The target is a Toprim domain-containing protein from Acinetobacter, or possibly one domain of it: MIIIPPTAPATLPLLAHLHKRNFSPDLYHNIVLDHCNQRLTVYLNNLSGQFVGYQQYNPRCSDKTFNLPHLGRYYTVVTAKQIALWGLETLKPQQKICFVVEGIFKAACLHQLGYNAIAVLCNNPVQMHAWFYAMPYQFIAIGDADQAGEQLVKCVGHGTVFAKDLDEYAPADLDLALQHYLNQL

The starting binder is a 122-residue nanobody: QVQLQESGGGLVQAGGSLRLSCAASGNVSGILFMGWYRQAPGKERELVAGIYSGGAKDYADSVKGRFTISRDNAKNTVYLQMNSLKPEDTAVYYCAVRRWDPDNPPRTKTYWGQGTQVTVSS

Predicted starting complex, target first:
């Protein structure tokens, strides 16, 4: 009789990594945690809330520019000519503010603090201007301190830039910076 | 428009444990943060621990591993479990609740409890 011992799942490295990046998987229903391959997959929606694609994230790949399917740091698939965004299912209608950011980890750190946020997977969301005016939120961009982040603020029409990527702040530091900004409005 | 009811302080020997609680009532929609600050004589008020409405937690370095923050969302109550207490933990502990300011959105407003004394004897 041959007994094959069970392979222990590698859940702790992926979960520990996501928590270190201020991403709380339990906030989301439309994600997949692949513990065997150490991948996060998030589902992307268009402006009508329809599924249009996904983004895979592979923390084991250190090269942020390597983007092959299943192996790259990030791999994104979007139906042709669709606008893709993440975080629509998290929006709380009783909050009048929604932050607009360029990446899922930037949105996730805001979600972890309890703020409405969406990630637009482009640095120029001009295609969303009519939607921004039609929705019952005040949209506020938070961009990186570079040309792309400044363009995000310009395209949304309201917002600011931060010196560091949002997911590089400890939660208390990020919240203090947000409070300072919000209290000046 | 938020009322805070604190409980759980007192005198304890070093190495002992206390559990603080703070229940928020009144206009409790829009809470972003619930937590505890402390102030010892001659010192500035410092964050001890807090929990954000999205689940993030924050702890002062001096209490990591010994204190645990938790929240009962149904009761709008935050708890601070304080284990392995040291004389250096002696302070007045203040509950703090931050929420969207209903009179001045998008601003936020912080509400403070009256404070509860925690004394850790040698």
């Amino acid at each position: 009789m041959i007994i094959i011992p069970p392979t222990a799942p590698a859940t702790l490295p992926l979960l520990a990594h996501l928590h270190k990046r201020n991403f709380s998987p339990d906030l989301y229903h439309n994600i997949v945690l692949d513990h065997c391959n150490q991948r996060l997959t998030v589902y992307l929606n268009n402006l009508s809330g329809q599924f249009v694609g996904y983004q895979q994230y592979n923390p084991r790949c250190s090269d942020k520019t390597f983007n092959l399917p299943h192996l790259g740091r990030y791999y994104t698939v979007v139906t042709a000519k669709q606008i893709a965004l993440w975080g629509l299912e998290t929006l709380k209608p009783q909050q009048k503010i929604c932050f607009v950011v360029e990446g899922i980890f930037k949105a996730a750190c805001l979600h972890q603090l309890g703020y409405n946020a969406i990630a637009v997977l482009c640095n120029n969301p001009v295609q969303m201007h009519a939607w921004f005016y039609a929705m019952p939120y005040q949209f506020i961009a938070i961009g990186d301190a570079d040309q792309a982040g400044e363009q995000l603020v310009k395209c949304v029409g309201h917002g600011t830039v931060f010196a560091k990527d949002l997911d590089e702040y400890a939660p208390a530091d990020l919240d203090l910076a947000l409070q300072h900004y919000l209290n000046q409005l | 428009q938020v009322q805070l009811q604190e409980s759980g302080g007192g005198l304890v020997q070093a190495g002992g444990s206390l559990r603080l609680s703070c229940a928020a009532s009144g206009n409790v929609s829009g809470i972003l943060f619930m937590g505890w600050y402390r102030q010892a004589p001659g010192k500035e008020r410092e964050l001890v621990a807090g929990i954000y409405s999205g689940g993030a937690k924050d702890y002062a370095d001096s209490v990591k591993g010994r204190f645990t923050i938790s929240r009962d969302n149904a009761k709008n109550t935050v708890y601070l479990q304080m284990n392995s207490l040291k004389p250096e933990d002696t302070a007045v502990y203040y509950c703090a609740v931050r929420r969207w300011d209903p009179d001045n959105p998008p601003r936020t407003k912080t509400y403070w409890g009256q404070g509860t004394q925690v004394t850790v004897s040698s």

The site combines helices with neighbouring strands and loops. The nanobody's CDR2 lies against the target's Gln112, Leu113 and Pro171. CDR3 reaches the target's Asp175, Gln179 and Asn183, and its Trp100 rests among target residues Gln95, Ile97, Tyr115 and Leu182. From CDR1, Leu32 also meets that tyrosine.

Every structure and outcome here is a computational prediction, not a measurement. Residues are numbered sequentially along each chain, without an antibody numbering scheme. Each trial mutates the reference, the best nanobody so far.

## Trial 1: Tyr52→Val and Gly54→Phe

Predicted binding is greatly reduced by this CDR2 pair. In the reference, Tyr52 lies against the target's Leu113 and Asp175, while Gly54 grazes the stretch from His111 to Gly114. The variant has no reliable placement on the target. Valine may be too short or phenylalanine too bulky, but their effects cannot be separated.

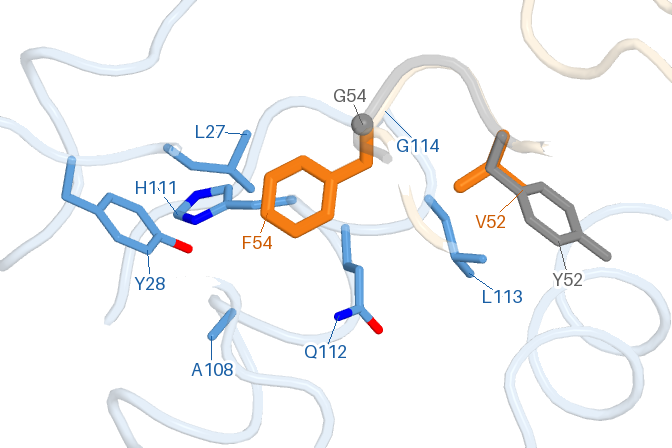
Tyr52→Val and Gly54→Phe overlaid on the reference pose near Leu27 and His111 to Gly114, with old side chains gray, new ones orange and target residues blue. Dashes in these pictures mark polar contacts in a single prediction; a bond that most other predictions lack is treated as absent in the text.

## Trial 2: Asp58→Ile and Arg98→Trp

With these mutations, predicted binding is sharply reduced. Asp58 in CDR2 only brushes the target's Ala172, but Arg98 in CDR3 forms a salt bridge with target Asp175 and a hydrogen bond to Gln179. No dependable complex emerges. Losing the charge pair is a plausible cause, though isoleucine could contribute.

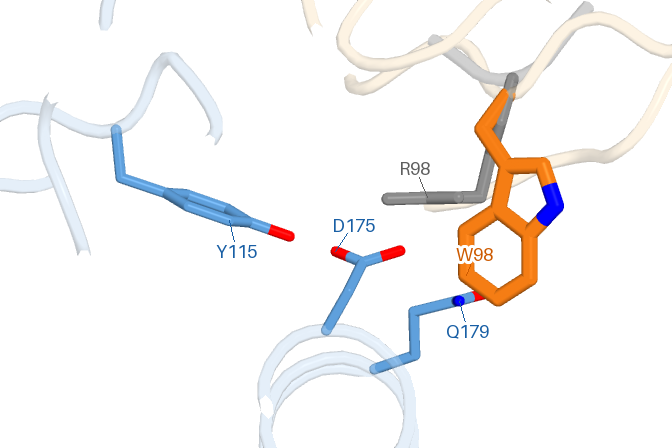
Arg98→Trp overlaid on the reference pose near target Tyr115, Asp175 and Gln179.

## Trial 3: Gly54→Arg and Gly55→Met

Replacing both CDR2 glycines leaves predicted binding much reduced. Gly55 originally makes a backbone-to-backbone hydrogen bond with the target's Gln112, and the variant's position is uncertain. Such bonds require a close approach, which long side chains may obstruct.

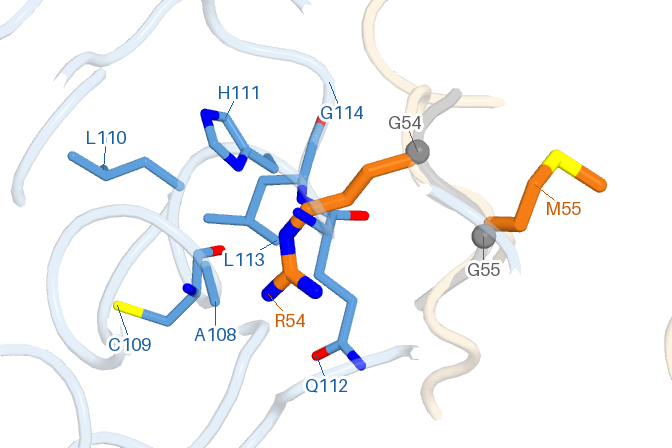
Gly54→Arg and Gly55→Met overlaid on the reference pose beside target Ala108 to Gly114.

## Trial 4: Ser53→Asp and Asp58→Tyr

Predicted binding is improved, and both CDR2 mutations enter the reference. Where Ser53 skimmed the target's Leu113 and Gly114, Asp53 rests against Gly114 and forms a salt bridge with target Lys92. Tyr58 turns a glancing contact with target Ala172 into real packing. Either the charge pairing or the added surface could account for the gain.

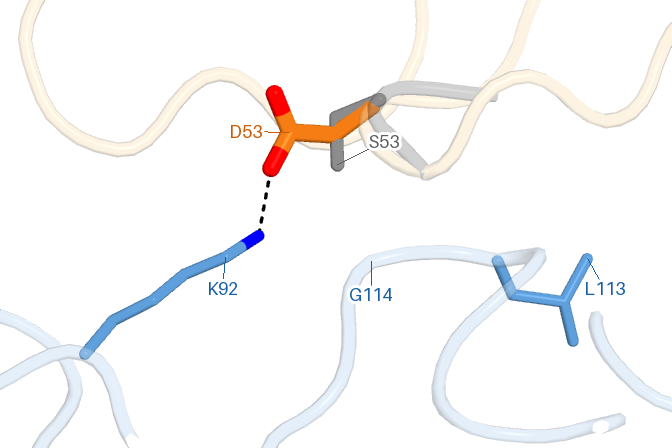
Ser53→Asp with target Lys92, Leu113 and Gly114.

## Trial 5: Gly30→Asn

This CDR1 mutation reduces predicted binding. Gly30 has no lasting contact with the target, and asparagine only grazes its Gln94. Elsewhere, the nanobody's Leu32 gains contact with target Gly114, while Trp100 loses target Leu182. A subtle shift in seating may outweigh so light a new contact.

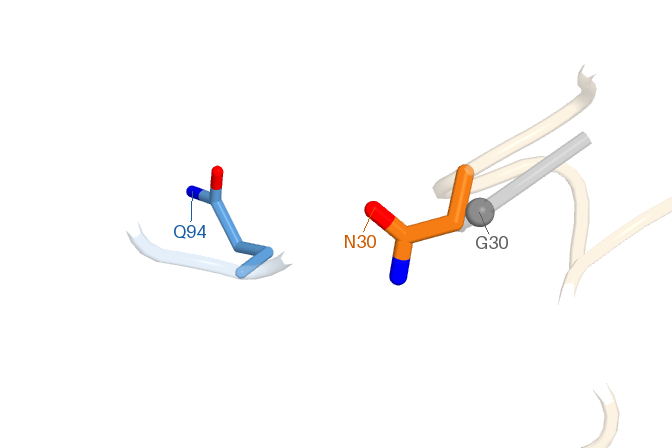
Gly30→Asn beside target Gln94.

## Trial 6: Tyr52→Gly and Arg107→Lys

Here predicted binding is heavily reduced, with no trustworthy pose. Glycine removes the ring that lay on the target's Leu113 and Asp175. In CDR3, Arg107 hydrogen-bonds to the target backbone at Asn183 and Leu185; lysine keeps its charge but lacks its branched hydrogen-bonding tip. Either change could matter.

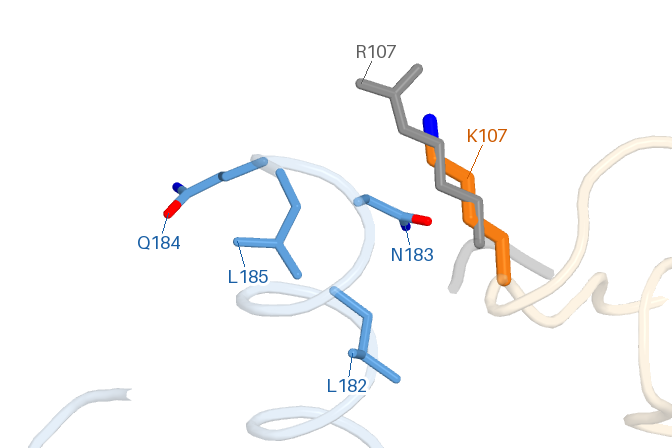
Arg107→Lys near target Leu182 to Leu185.

## Trial 7: Tyr52→Leu

On its own, this mutation greatly reduces predicted binding. The nanobody no longer settles convincingly on the target. Leucine is hydrophobic and fairly large, so the surface at target Leu113 and Asp175 seems to need something more specific, perhaps tyrosine's flat ring, reach or hydroxyl.

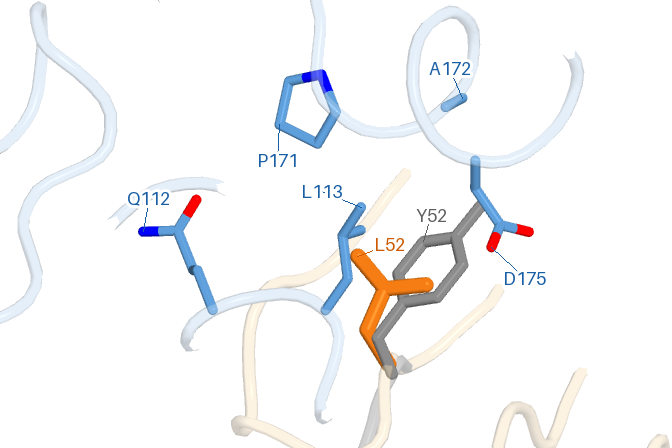
Tyr52→Leu overlaid on the reference pose near target Leu113, Pro171 and Asp175.

## Trial 8: Pro106→Tyr

Predicted binding is greatly improved by this CDR3 mutation, which joins the reference. Proline contacts the target's Ile97 and Leu185; tyrosine keeps both and also reaches Ile140. A broad aromatic ring probably covers this hydrophobic patch more fully.

Other nanobody residues gain contacts too. Tyr52 now hydrogen-bonds to target Asp175, Arg107 bonds to the backbone of target Leu182, and Leu32 meets target Gly114, suggesting a better fit across the interface.

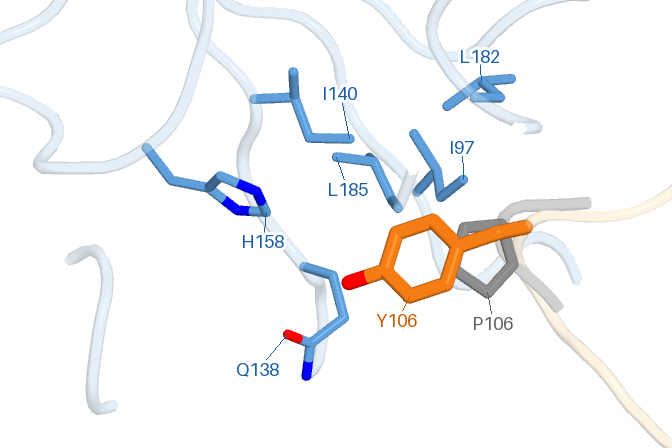
Pro106→Tyr among target Ile97, Ile140, Leu182 and Leu185.

## Trial 9: Ala56→Val and Tyr106→His

Together these give reduced predicted binding. Val56 keeps alanine's packing against the target's Gln112 and Pro171 but loses the backbone hydrogen bond to Gln112. The smaller, more polar His106 retains target Ile97 while giving up Ile140 and Leu185. The recently gained hydrogen bonds from Tyr52 and Arg107 also disappear. Both sites lose contacts, so neither takes the blame alone.

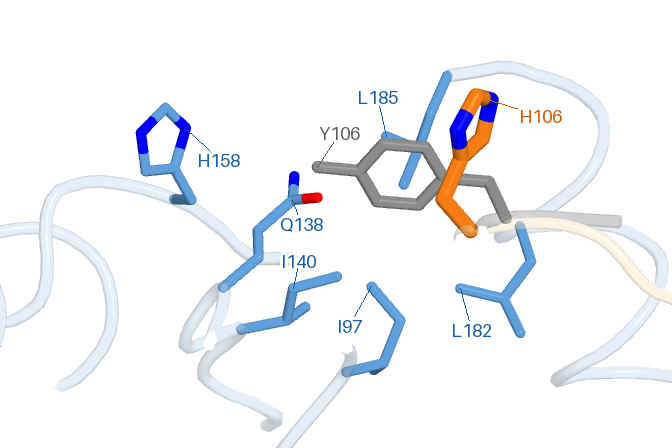
Tyr106→His near target Ile97, Ile140 and Leu185.

## Trial 10: Arg98→Ile

Predicted binding is strongly reduced by this single mutation. Arginine pairs with the target's Asp175 and lies along Gln179, whereas isoleucine makes no sustained target contact. A short, uncharged side chain apparently cannot replace arginine's reach and positive charge.

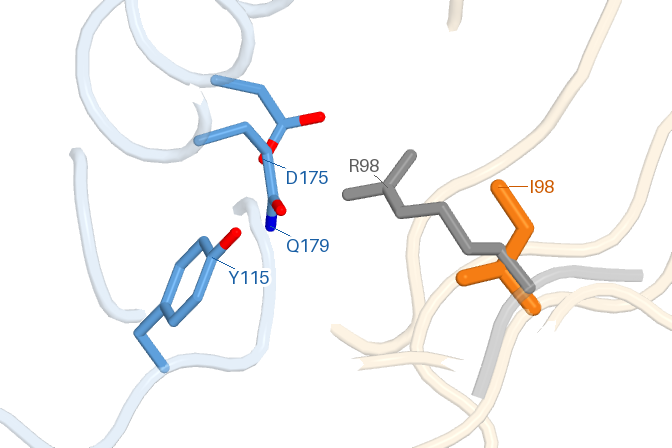
Arg98→Ile with target Tyr115, Asp175 and Gln179.

## Trial 11: Tyr52→Asp

Aspartate leaves predicted binding greatly reduced and the pose unresolved. Tyrosine supplies both packing on the target's Leu113 and a hydrogen bond to Asp175. Charge repulsion from Asp175 may add to the damage, but neutral leucine also fares badly, so losing tyrosine's shape and chemistry is the likelier shared explanation.

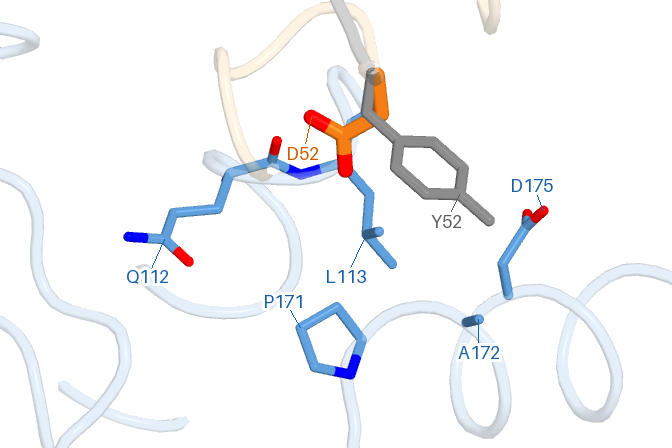
Tyr52→Asp overlaid on the reference pose near target Leu113, Pro171 and Asp175.

## Trial 12: Gly54→Thr and Arg98→Val

The result is much reduced predicted binding. In the reference, Gly54 now has a backbone hydrogen bond with the target's Gln112, and Arg98 pairs with Asp175. The variant binds in a different modelled pose, with Thr54 making no stable contact and Val98 against target Phe66. Since losing Arg98 alone is costly, threonine's share is unclear.

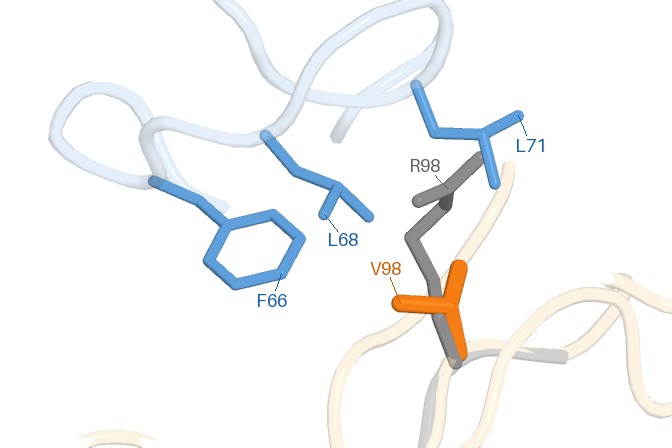
Arg98→Val near target Phe66, Leu68 and Leu71, with the old binder laid onto the new pose.

## Trial 13: Tyr58→His

Predicted binding is essentially unchanged, and the reference keeps tyrosine. Histidine sits against the target's Ala172 as tyrosine does, suggesting that a smaller ring is enough for this contact.

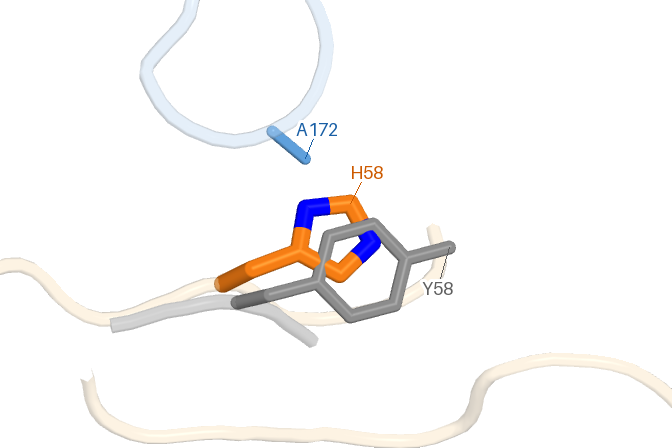
Tyr58→His beside target Ala172.

## Trial 14: Tyr58→Lys

With lysine, predicted binding is about the same, so Tyr58 stays. Lys58 still contacts the target's Ala172, which the nanobody's Tyr52 now reaches too. Position 58 evidently needs no aromatic ring and tolerates positive charge.

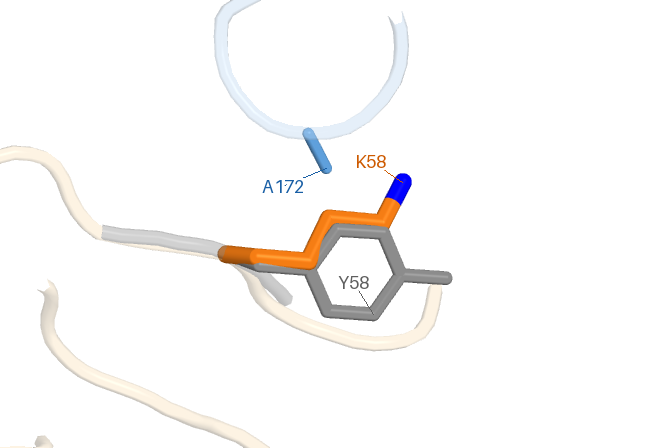
Tyr58→Lys beside target Ala172.

## Trial 15: Tyr58→Asp and Tyr106→Pro

Restoring these starting residues sharply reduces predicted binding. Asp58 still lies against the target's Ala172. Pro106 contacts target Ile97, Leu182 and Leu185 but misses Ile140, and the gains made by Leu32, Tyr52 and Arg107 in trial 8 vanish. That trial points to position 106 as the main cause, although aspartate may contribute.

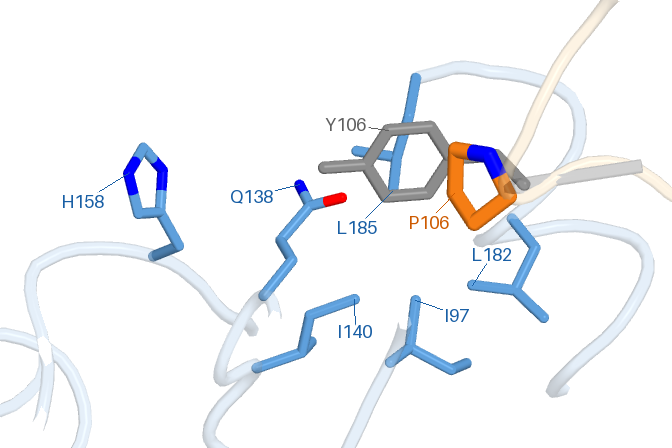
Tyr106→Pro among target Ile97, Ile140, Leu182 and Leu185.

## Trial 16: Asp53→Arg and Gly54→Thr

Predicted binding is greatly reduced, and no credible placement is found. Arginine replaces the acidic partner of the target's Lys92 with a like charge. Threonine adds a branched side chain where Gly54 bonds to the backbone of target Gln112. Repulsion, crowding or both could be responsible.

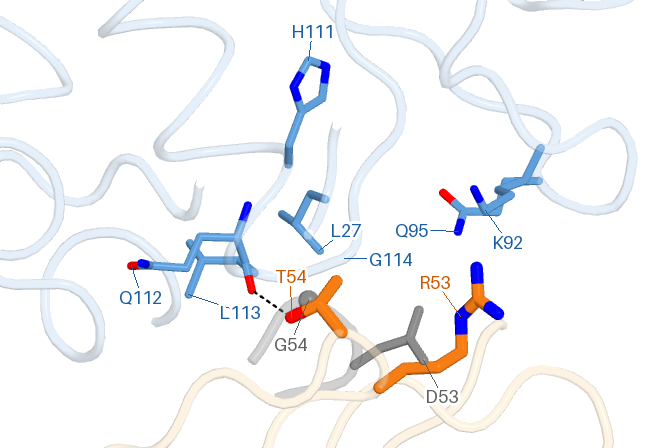
Asp53→Arg and Gly54→Thr overlaid on the reference pose near target Lys92 and His111 to Gly114.

## Trial 17: Gly54→Ser and Pro105→Ile

This pair leaves predicted binding much reduced. Ser54 packs against the target's Leu27 and Gln112 and hydrogen-bonds to the latter's backbone. In CDR3, Ile105 keeps proline's contact with target Lys96 and adds Ile97 and Gln138.

However, the nanobody's Gly55 and Ala56 lose their backbone bonds to Gln112, and Leu32 leaves target Tyr115. Even serine may push CDR2 out of position, though losing proline's rigidity could also matter.

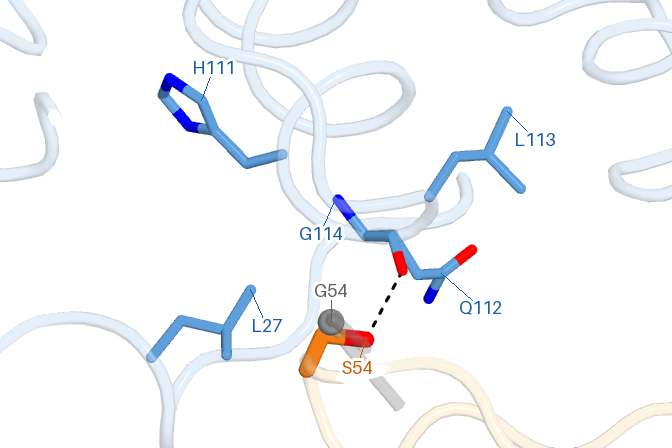
Gly54→Ser with target Leu27 and His111 to Gly114.

## What this target wants

The best design comes from trial 8 and carries Ser53→Asp, Asp58→Tyr and Pro106→Tyr: QVQLQESGGGLVQAGGSLRLSCAASGNVSGILFMGWYRQAPGKERELVAGIYDGGAKYYADSVKGRFTISRDNAKNTVYLQMNSLKPEDTAVYYCAVRRWDPDNPYRTKTYWGQGTQVTVSS

Its interface is modelled with confidence, and its predicted binding is greatly improved over the start.

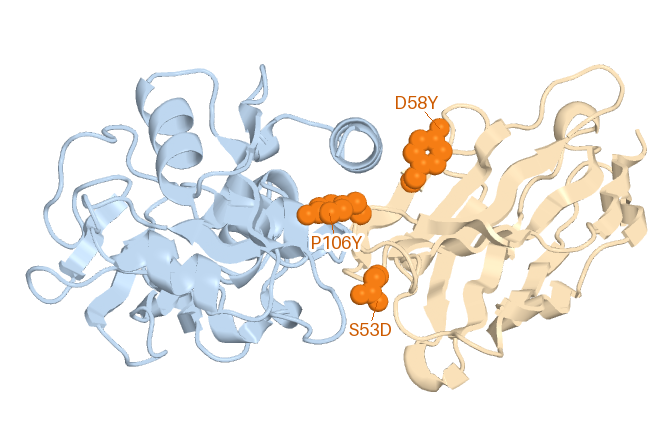
The final complex, with the target pale blue, the nanobody pale orange and side chains that differ from the start as orange spheres.

The predictions favor tyrosine at nanobody position 106, covering the target's Ile97, Ile140 and Leu185. They also favor Tyr52 and Arg98, which both engage target Asp175, one through packing and a hydrogen bond, the other through a salt bridge. Asp53 complements target Lys92, although its benefit is never isolated. Position 58 accepts tyrosine, histidine or lysine.

Gly54, Gly55 and Ala56 hold CDR2 against the backbone of target Gln112. Every variant that enlarges one fares worse, though always alongside another mutation. Trp100 and Arg107 add hydrophobic packing and bonds to the target's backbone, respectively, but neither is tested alone.

The predictions argue against replacing Tyr52, putting hydrophobic residues at 98, shrinking Tyr106 or swapping Gly30 for asparagine. Above all, they favor covering the target's hydrophobic patch while preserving the charge pairs and CDR2's close backbone fit.